Scientist: The target is a bacterial DUF4258 domain-containing protein: MTVKVHPHARERMRERGASENQVMKTVETGERFPAKFGRSGFRRNFVFDGVWRGKEYKTKQIEVYGVEEAANFIVISVVVKYF

The starting binder is an antibody Fv: VH: EVQLVESGGGLVQPGGSLRLSCAASGFTISAFPTNWVRQAPGKGLEWVGEIIRQTGLATTHYAESVKGRFTISRDDSKNSLYLQMNSLKTEDTAVYYCARLLDLSSLYKDPDLSKDPWGQGTTVTVSS VL: DIVMTQTPLSLSVTPGQPASISCKSSQSLLDPDIGNLLNWVLQKPGQSPQRLIYEVSNRDSGVPDRFSGSGSGTDFTLKISRVEAEDVGVYYCMQRLELRTFGQGTKLEIK

Backbone model:
Amino acid sequence: MTVKVHPHARERMRERGASENQVMKTVETGERFPAKFGRSGFRRNFVFDGVWRGKEYKTKQIEVYGVEEAANFIVISVVVKYF
Amino acid sequence: EVQLVESGGGLVQPGGSLRLSCAASGFTISAFPTNWVRQAPGKGLEWVGEIIRQTGLATTHYAESVKGRFTISRDDSKNSLYLQMNSLKTEDTAVYYCARLLDLSSLYKDPDLSKDPWGQGTTVTVSS
Amino acid sequence: DIVMTQTPLSLSVTPGQPASISCKSSQSLLDPDIGNLLNWVLQKPGQSPQRLIYEVSNRDSGVPDRFSGSGSGTDFTLKISRVEAEDVGVYYCMQRLELRTFGQGTKLEIK
Repeated sequence: MTVKVHPHARERMRERGASENQVMKTVETGERFPAKFGRSGFRRNFVFDGVWRGKEYKTKQIEVYGVEEAANFIVISVVVKYF
Repeated sequence: EVQLVESGGGLVQPGGSLRLSCAASGFTISAFPTNWVRQAPGKGLEWVGEIIRQTGLATTHYAESVKGRFTISRDDSKNSLYLQMNSLKTEDTAVYYCARLLDLSSLYKDPDLSKDPWGQGTTVTVSS
Repeated sequence: DIVMTQTPLSLSVTPGQPASISCKSSQSLLDPDIGNLLNWVLQKPGQSPQRLIYEVSNRDSGVPDRFSGSGSGTDFTLKISRVEAEDVGVYYCMQRLELRTFGQGTKLEIK
């Protein structure tokens, strides 16, 4: 199954500090869960130890939401949390 | 060419059972959301249910009016969708359509991937 | 369940004149990631339903440009700029935000 990113979600990835590699790893190895509206969700933590918008954090959590259609997983939403 | 063909309709008594089939060609049925939609005589369209892929698994959802009585399944080896109808009522009398109802049509360049094909329908009559 | 309400339920139009069909949903159809999840479906006499417009305003292949869709949130409109005899049928809006729900249908007839 091929992972594709909706253009709208790609823009939000940049705004929220999620790389394509991190999104791909989240889909490949993250905790899977059913989400609202028939979507598939994936969640994974990453070691960050960095600065995001002027503040230091140790962990970045990425949640990826998408639709399985046309033999693809299509990422439509990405949520990023910093701890 | 993307195509859906329903079969298995007929006359059945209240309380009876019937199994509808929908054969897909031109696309792999398991890769797309597929649906049953019905239309009672002289009435509008009513969504019956769907089978989708969610977290890599087949997941079904049903309209409240058929929940517990109807079961949607898929046979990937036959590229076919099924509707098992149990405990039939006279109000289940309708033409039953299978349809591929896409979520993300705007993302596909190939016209055959961007379509929502509907079958021609199969008639179910539930009466004494 | 999201309830879809169409007005009018029946419309009789002189050929060449415009037609407008309203569709209102019981809750917003706006998905913050994909946009408004509203389609229009046409069932011509004696035929299976066919999608006409997807995601509010995108015409399917082969649909004449006299058909246009607009709206957002809970209020959507299908317009036909100049009705032709081939446009006869029943028009349904369908939401796909949560499961799928059709409106009651609007029967378009030629006067």

Where do they meet?

Colleague: With each chain numbered sequentially, the heavy-chain loops cover target residues F33 to S40 and V67 to I74, and reach H6. The light chain meets target H8, R12, F37, R39, I76 and S77. All structures and binding changes here are computed, not measured.

Scientist: Heavy-chain F32→I with T55→S: good idea or bad idea for binding?

Colleague: Bad idea; predicted binding drops. I32 still touches target A70, but S55 in CDR-H2 trades packing against target F33, P34 and S40 for contact with R32 and extra hydrogen bonds. Threonine's methyl may be missed, though heavy-chain A31 also loses its packing.

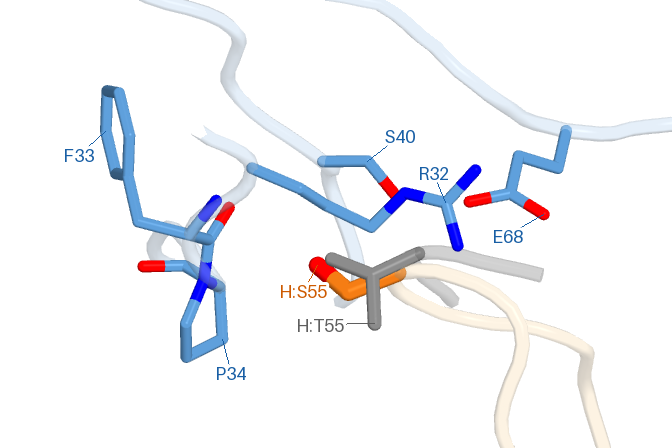
Heavy-chain T55→S, old side chain gray and new orange, with target R32, F33, P34 and S40 in blue. Dashes in these pictures mark polar contacts in a single prediction; a bond that most other predictions lack is treated as absent in the text.

Scientist: How does affinity respond to heavy-chain T55→A with L104→I?

Colleague: Predicted affinity holds about steady, so the starting design remains the current lead. A55 rests against target R32, F33 and P34 and keeps its backbone hydrogen bonds. I104 in CDR-H3 loses leucine's contact with target V67 and I74. A gain and a loss could be cancelling.

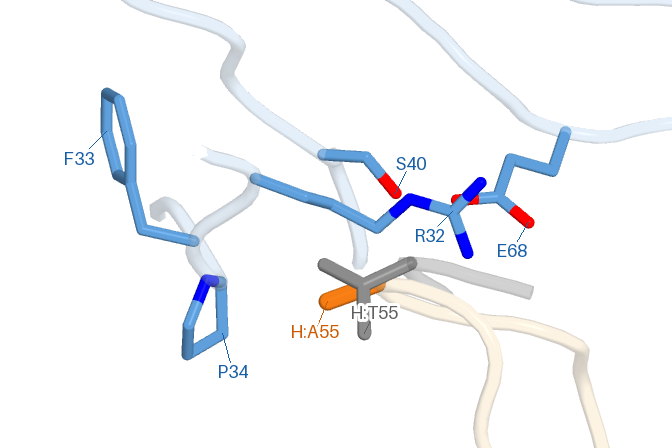
Heavy-chain T55→A beside target R32, F33 and P34.

Scientist: If I introduce heavy-chain G56→Y and L104→R, does binding go down?

Colleague: Yes, predicted binding drops sharply. G56 had bonded to target E68 through its backbone, and L104 lay against hydrophobic target V67 and I74. Bulk and charge may fit poorly there, but no reliable structure emerges to explain it.

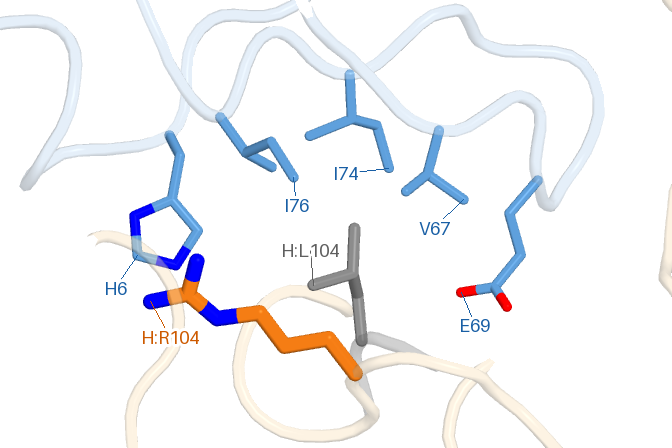
Heavy-chain L104→R laid onto the earlier design's pose, near target V67, I74 and I76.

Scientist: Could heavy-chain T55→A with L107→F give a tighter hold?

Colleague: Yes, a tighter predicted hold, and this becomes the current lead. A55 again meets target R32, F33 and P34. F107 in CDR-H3 keeps leucine's contacts with target H6 and I74 and adds K4. The ring plausibly covers more surface, though neither edit is tested alone.

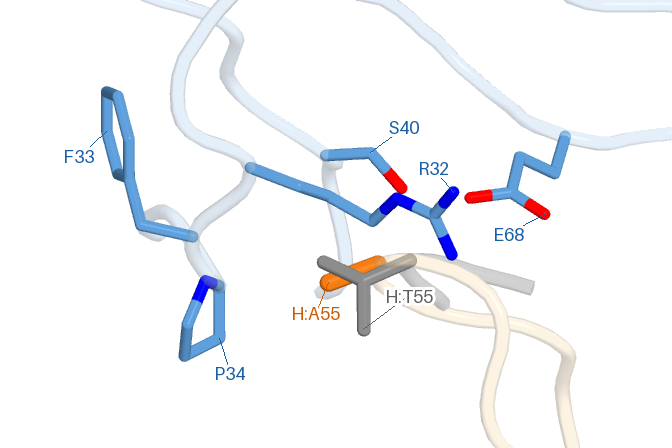
Heavy-chain T55→A with target R32, F33, P34, S40 and E68.

Scientist: Do heavy-chain R53→Q and G56→Y disrupt association?

Colleague: Yes, predicted association is severely disrupted, and the binder cannot be placed with confidence. Glutamine cannot replace the salt bridge from R53 to target E68. Both rounds containing Y56 end this way, which casts suspicion on the tyrosine too.

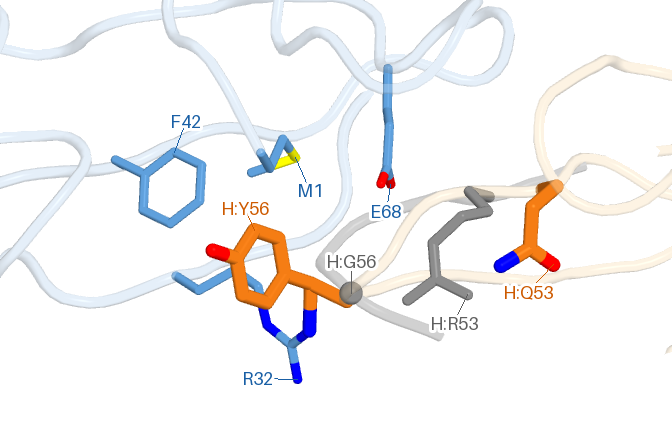
Heavy-chain G56→Y and R53→Q with target M1, R32, F42 and E68.

Scientist: Are heavy-chain L102→T and D103→R a good idea?

Colleague: They are; predicted affinity rises, making this the current lead. D103 had put a negative charge beside target E69. R103 forms a salt bridge with it, touches target V67 and bonds to the backbone of target G38 and E68. T102 swaps packing for a hydrogen bond to E69. Relieving repulsion is a likely contribution, but the edits come together.

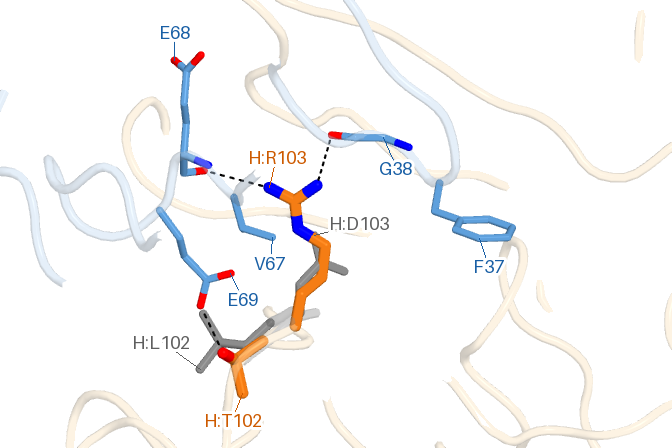
Heavy-chain D103→R and L102→T near target G38, V67, E68 and E69.

Scientist: Describe the effect of heavy-chain I52→L with Q54→D.

Colleague: Predicted affinity falls steeply. L52 loses touch with target G38. Q54 had hydrogen-bonded to the backbone of target A35 and R39, whereas D54 bonds only to target S40. Aspartate is shorter and lacks the amide donor, which may matter along this exposed backbone.

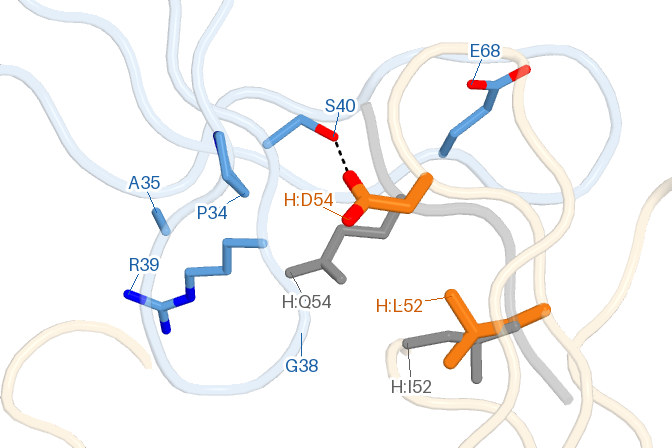
Heavy-chain Q54→D and I52→L with target A35, G38, R39 and S40.

Scientist: With heavy-chain L104→D and light-chain P32→T, does binding go down?

Colleague: Yes, the predicted drop is large. D104 bonds to target H6 but gives up packing against V67, I74 and I76, a greasy patch that probably disfavors charge. In CDR-L1, T32 moves a backbone hydrogen bond from target H8 to R12.

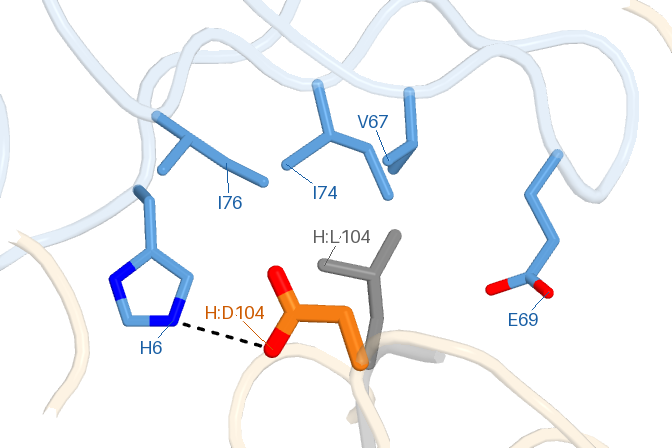
Heavy-chain L104→D with target H6, V67, I74 and I76.

Scientist: Could heavy-chain G56→F with light-chain L97→I tighten the hold?

Colleague: No, the modelled hold is looser. F56 adds contacts with target M1, R32 and F42, and I97 meets target F37 more fully, so the packing doesn't explain it. Perhaps glycine permits a loop shape that larger residues strain.

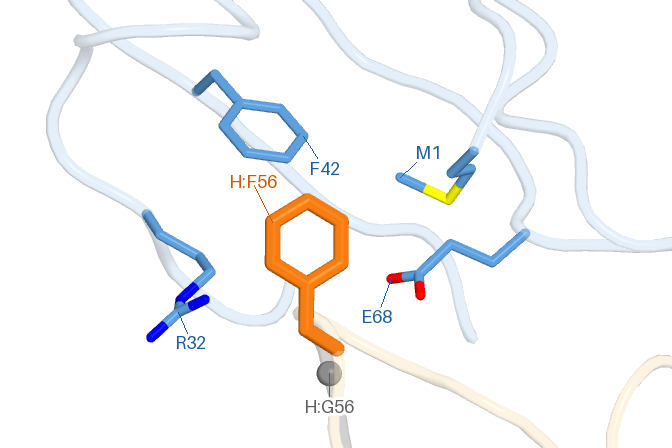
Heavy-chain G56→F among target M1, R32, F42 and E68.

Scientist: Do heavy-chain Q54→L and A55→R disrupt association?

Colleague: Yes, it is predicted to weaken. L54 cannot make glutamine's hydrogen bonds to target A35 and R39. R55 loses contact with target F33 and E68, and sits against target R32, where like charges may repel.

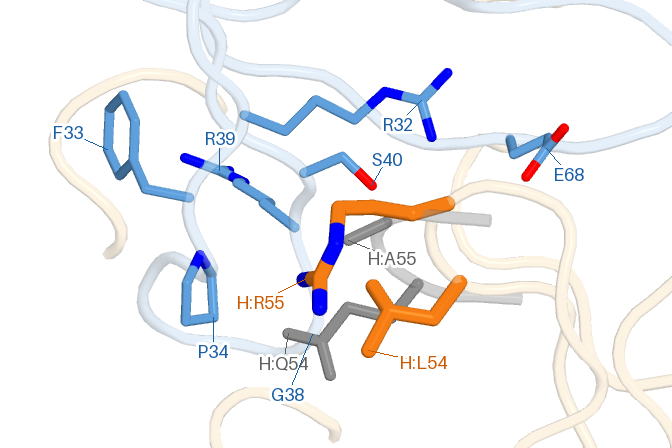
Heavy-chain A55→R and Q54→L near target R32, P34, R39 and S40.

Scientist: Heavy-chain Q54→L with L104→K: good idea or bad?

Colleague: Bad; computed binding drops a long way. L54 touches the target but again lacks the hydrogen bonds. K104 finds no lasting partner, and heavy-chain F107 loses target K4 and I74. Two anchoring regions seem to loosen together.

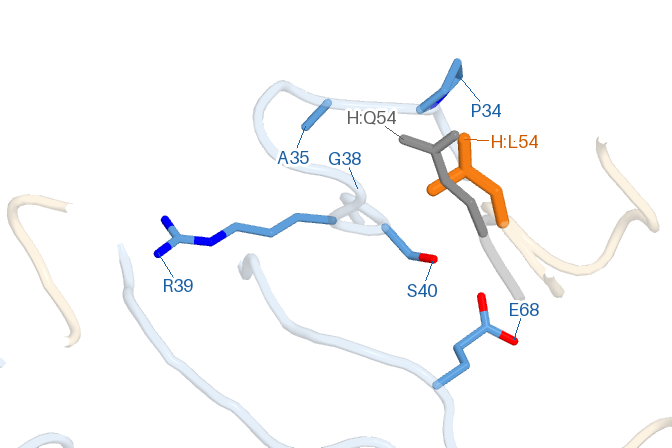
Heavy-chain Q54→L beside target P34, A35, G38 and R39.

Scientist: What happens with heavy-chain R103→K and light-chain L97→F?

Colleague: Predicted affinity barely moves, and neither edit is kept. K103 retains contact with target V67 but loses arginine's salt bridge and side-chain hydrogen bonds, while F97 settles against target F37. That packing may compensate, or avoiding an acid at 103 may matter more than the bridge.

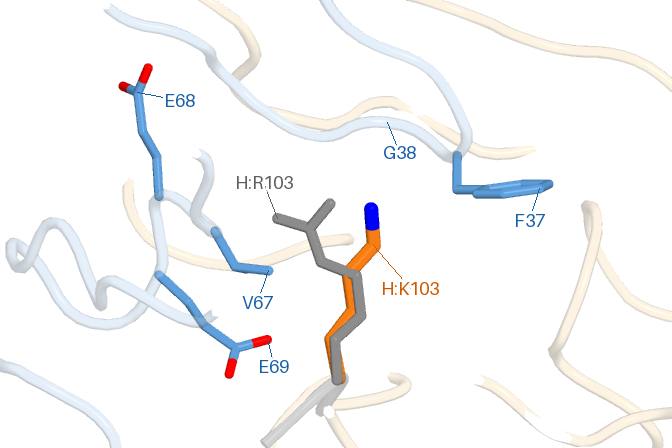
Heavy-chain R103→K with target G38, V67, E68 and E69.

Scientist: If I make heavy-chain T102→V and L104→R, does binding fall?

Colleague: Yes, it falls in the prediction. V102 loses the hydrogen bond to target E69. R104 still lies along target V67 and I74 and bonds to H6, but no longer touches I76. Charge again appears ill suited to this patch.

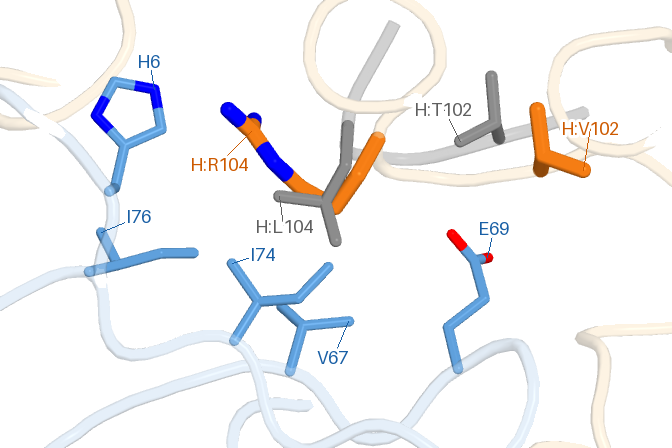
Heavy-chain L104→R and T102→V with target H6, V67, E69 and I74.

Scientist: Might heavy-chain Y108→N with light-chain D33→L grip more tightly?

Colleague: No, the predicted grip loosens. Y108 had bonded to target E69 and leaned on A70; the shorter asparagine makes no stable contact. L33 still touches target I76 but forfeits the salt bridge to R39 and the bond to H8. Either loss could be responsible.

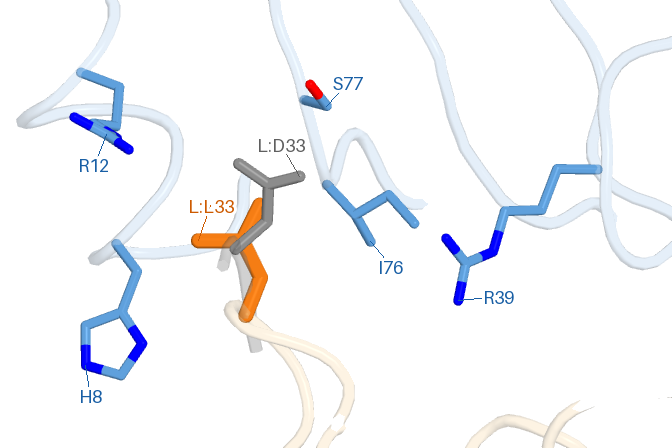
Light-chain D33→L near target H8, R12, R39 and I76.

Scientist: Do heavy-chain Q54→S and A55→L disturb association?

Colleague: Yes, modelled association weakens. S54 only grazes the target, apparently too short for glutamine's hydrogen bonds. L55 keeps alanine's contacts and adds packing against target S40, without rescuing the pair.

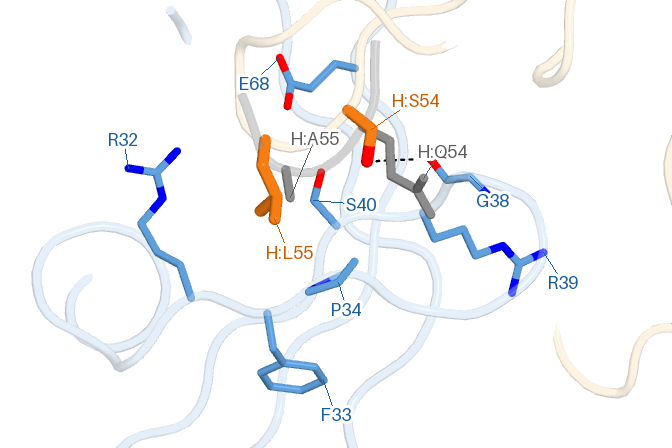
Heavy-chain A55→L and Q54→S with target R32, F33, P34 and S40.

Scientist: Describe the change from heavy-chain P33→A with F107→Y.

Colleague: Predicted affinity stays about level, and the current lead stands. A33 in CDR-H1 only brushes target E69, where proline sat snugly. Y107 loses target K4 but keeps H6, P7 and I74, suggesting that either ring can serve.

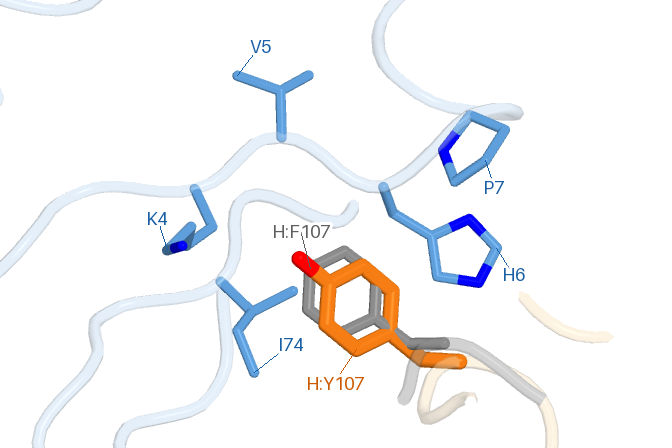
Heavy-chain F107→Y beside target K4, H6, P7 and I74.

Scientist: With heavy-chain T102→L and light-chain E98→D, does binding go down?

Colleague: No, predicted binding goes up, and this becomes the current lead. L102 packs against target E69 in place of a hydrogen bond, and heavy-chain L104 regains its backbone bond to that residue. D98 in CDR-L3 touches target F37 as glutamate did. CDR-H3 may seat better, but neither edit is isolated.

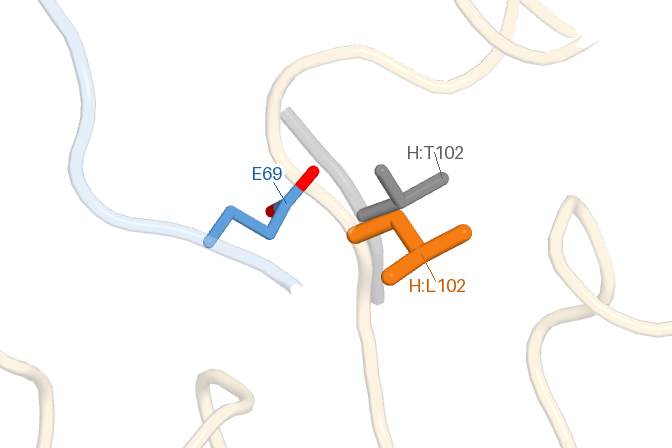
Heavy-chain T102→L beside target E69.

Scientist: Could light-chain D33→S and D98→I give a tighter hold?

Colleague: No, the predicted hold stays similar, so neither is kept. S33 loses a salt bridge to target R12 and a bond to S77, but bonds to the backbone of I76. I98 still touches target F37. Neither negative charge looks essential.

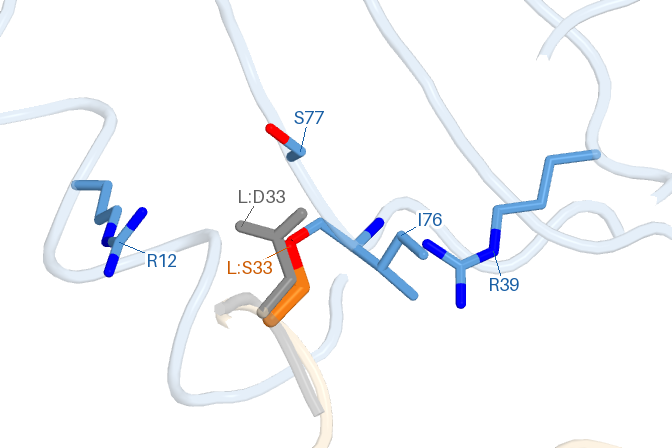
Light-chain D33→S with target R12, R39, I76 and S77.

Scientist: Which design comes out best overall?

Colleague: The one carrying heavy-chain T55→A, D103→R and L107→F with light-chain E98→D. It is predicted to bind far better than the start: VH: EVQLVESGGGLVQPGGSLRLSCAASGFTISAFPTNWVRQAPGKGLEWVGEIIRQAGLATTHYAESVKGRFTISRDDSKNSLYLQMNSLKTEDTAVYYCARLLRLSSFYKDPDLSKDPWGQGTTVTVSS VL: DIVMTQTPLSLSVTPGQPASISCKSSQSLLDPDIGNLLNWVLQKPGQSPQRLIYEVSNRDSGVPDRFSGSGSGTDFTLKISRVEAEDVGVYYCMQRLDLRTFGQGTKLEIK

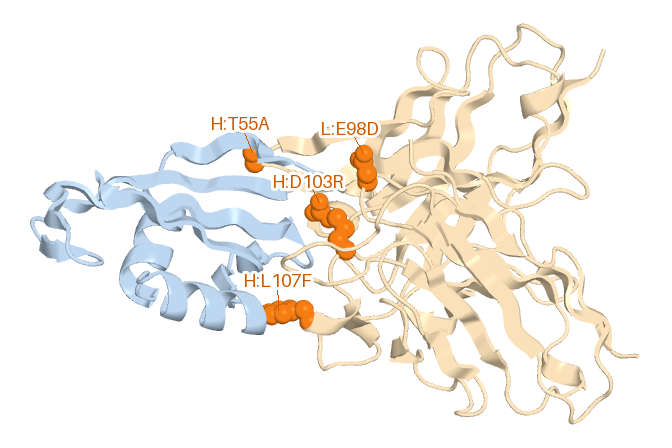
The final complex, target pale blue and binder pale orange, with side chains that differ from the start as orange spheres.

Scientist: So what does this target want from a binder?

Colleague: The edits come in pairs, so single-position preferences are inferences. The predictions favor an interface carried by CDR-H2 and CDR-H3. On the heavy chain, that means leucine at 104 over target V67, I74 and I76, an aromatic ring at 107 against target H6 and P7, and glutamine at 54 reaching the backbone of target A35 and R39. Heavy-chain A55 and G56 keep CDR-H2 compact.

Around acidic target E68 and E69, they favor heavy-chain R53, L102, Y108 and a positive residue at 103, although the final R103 makes hydrogen bonds without a salt bridge. The light chain seems more permissive, accepting aspartate or serine at 33 and varied side chains against target F37.

They argue against charge at heavy-chain 104, aromatic bulk at 56, an acid at 103, and giving up the glutamine at 54.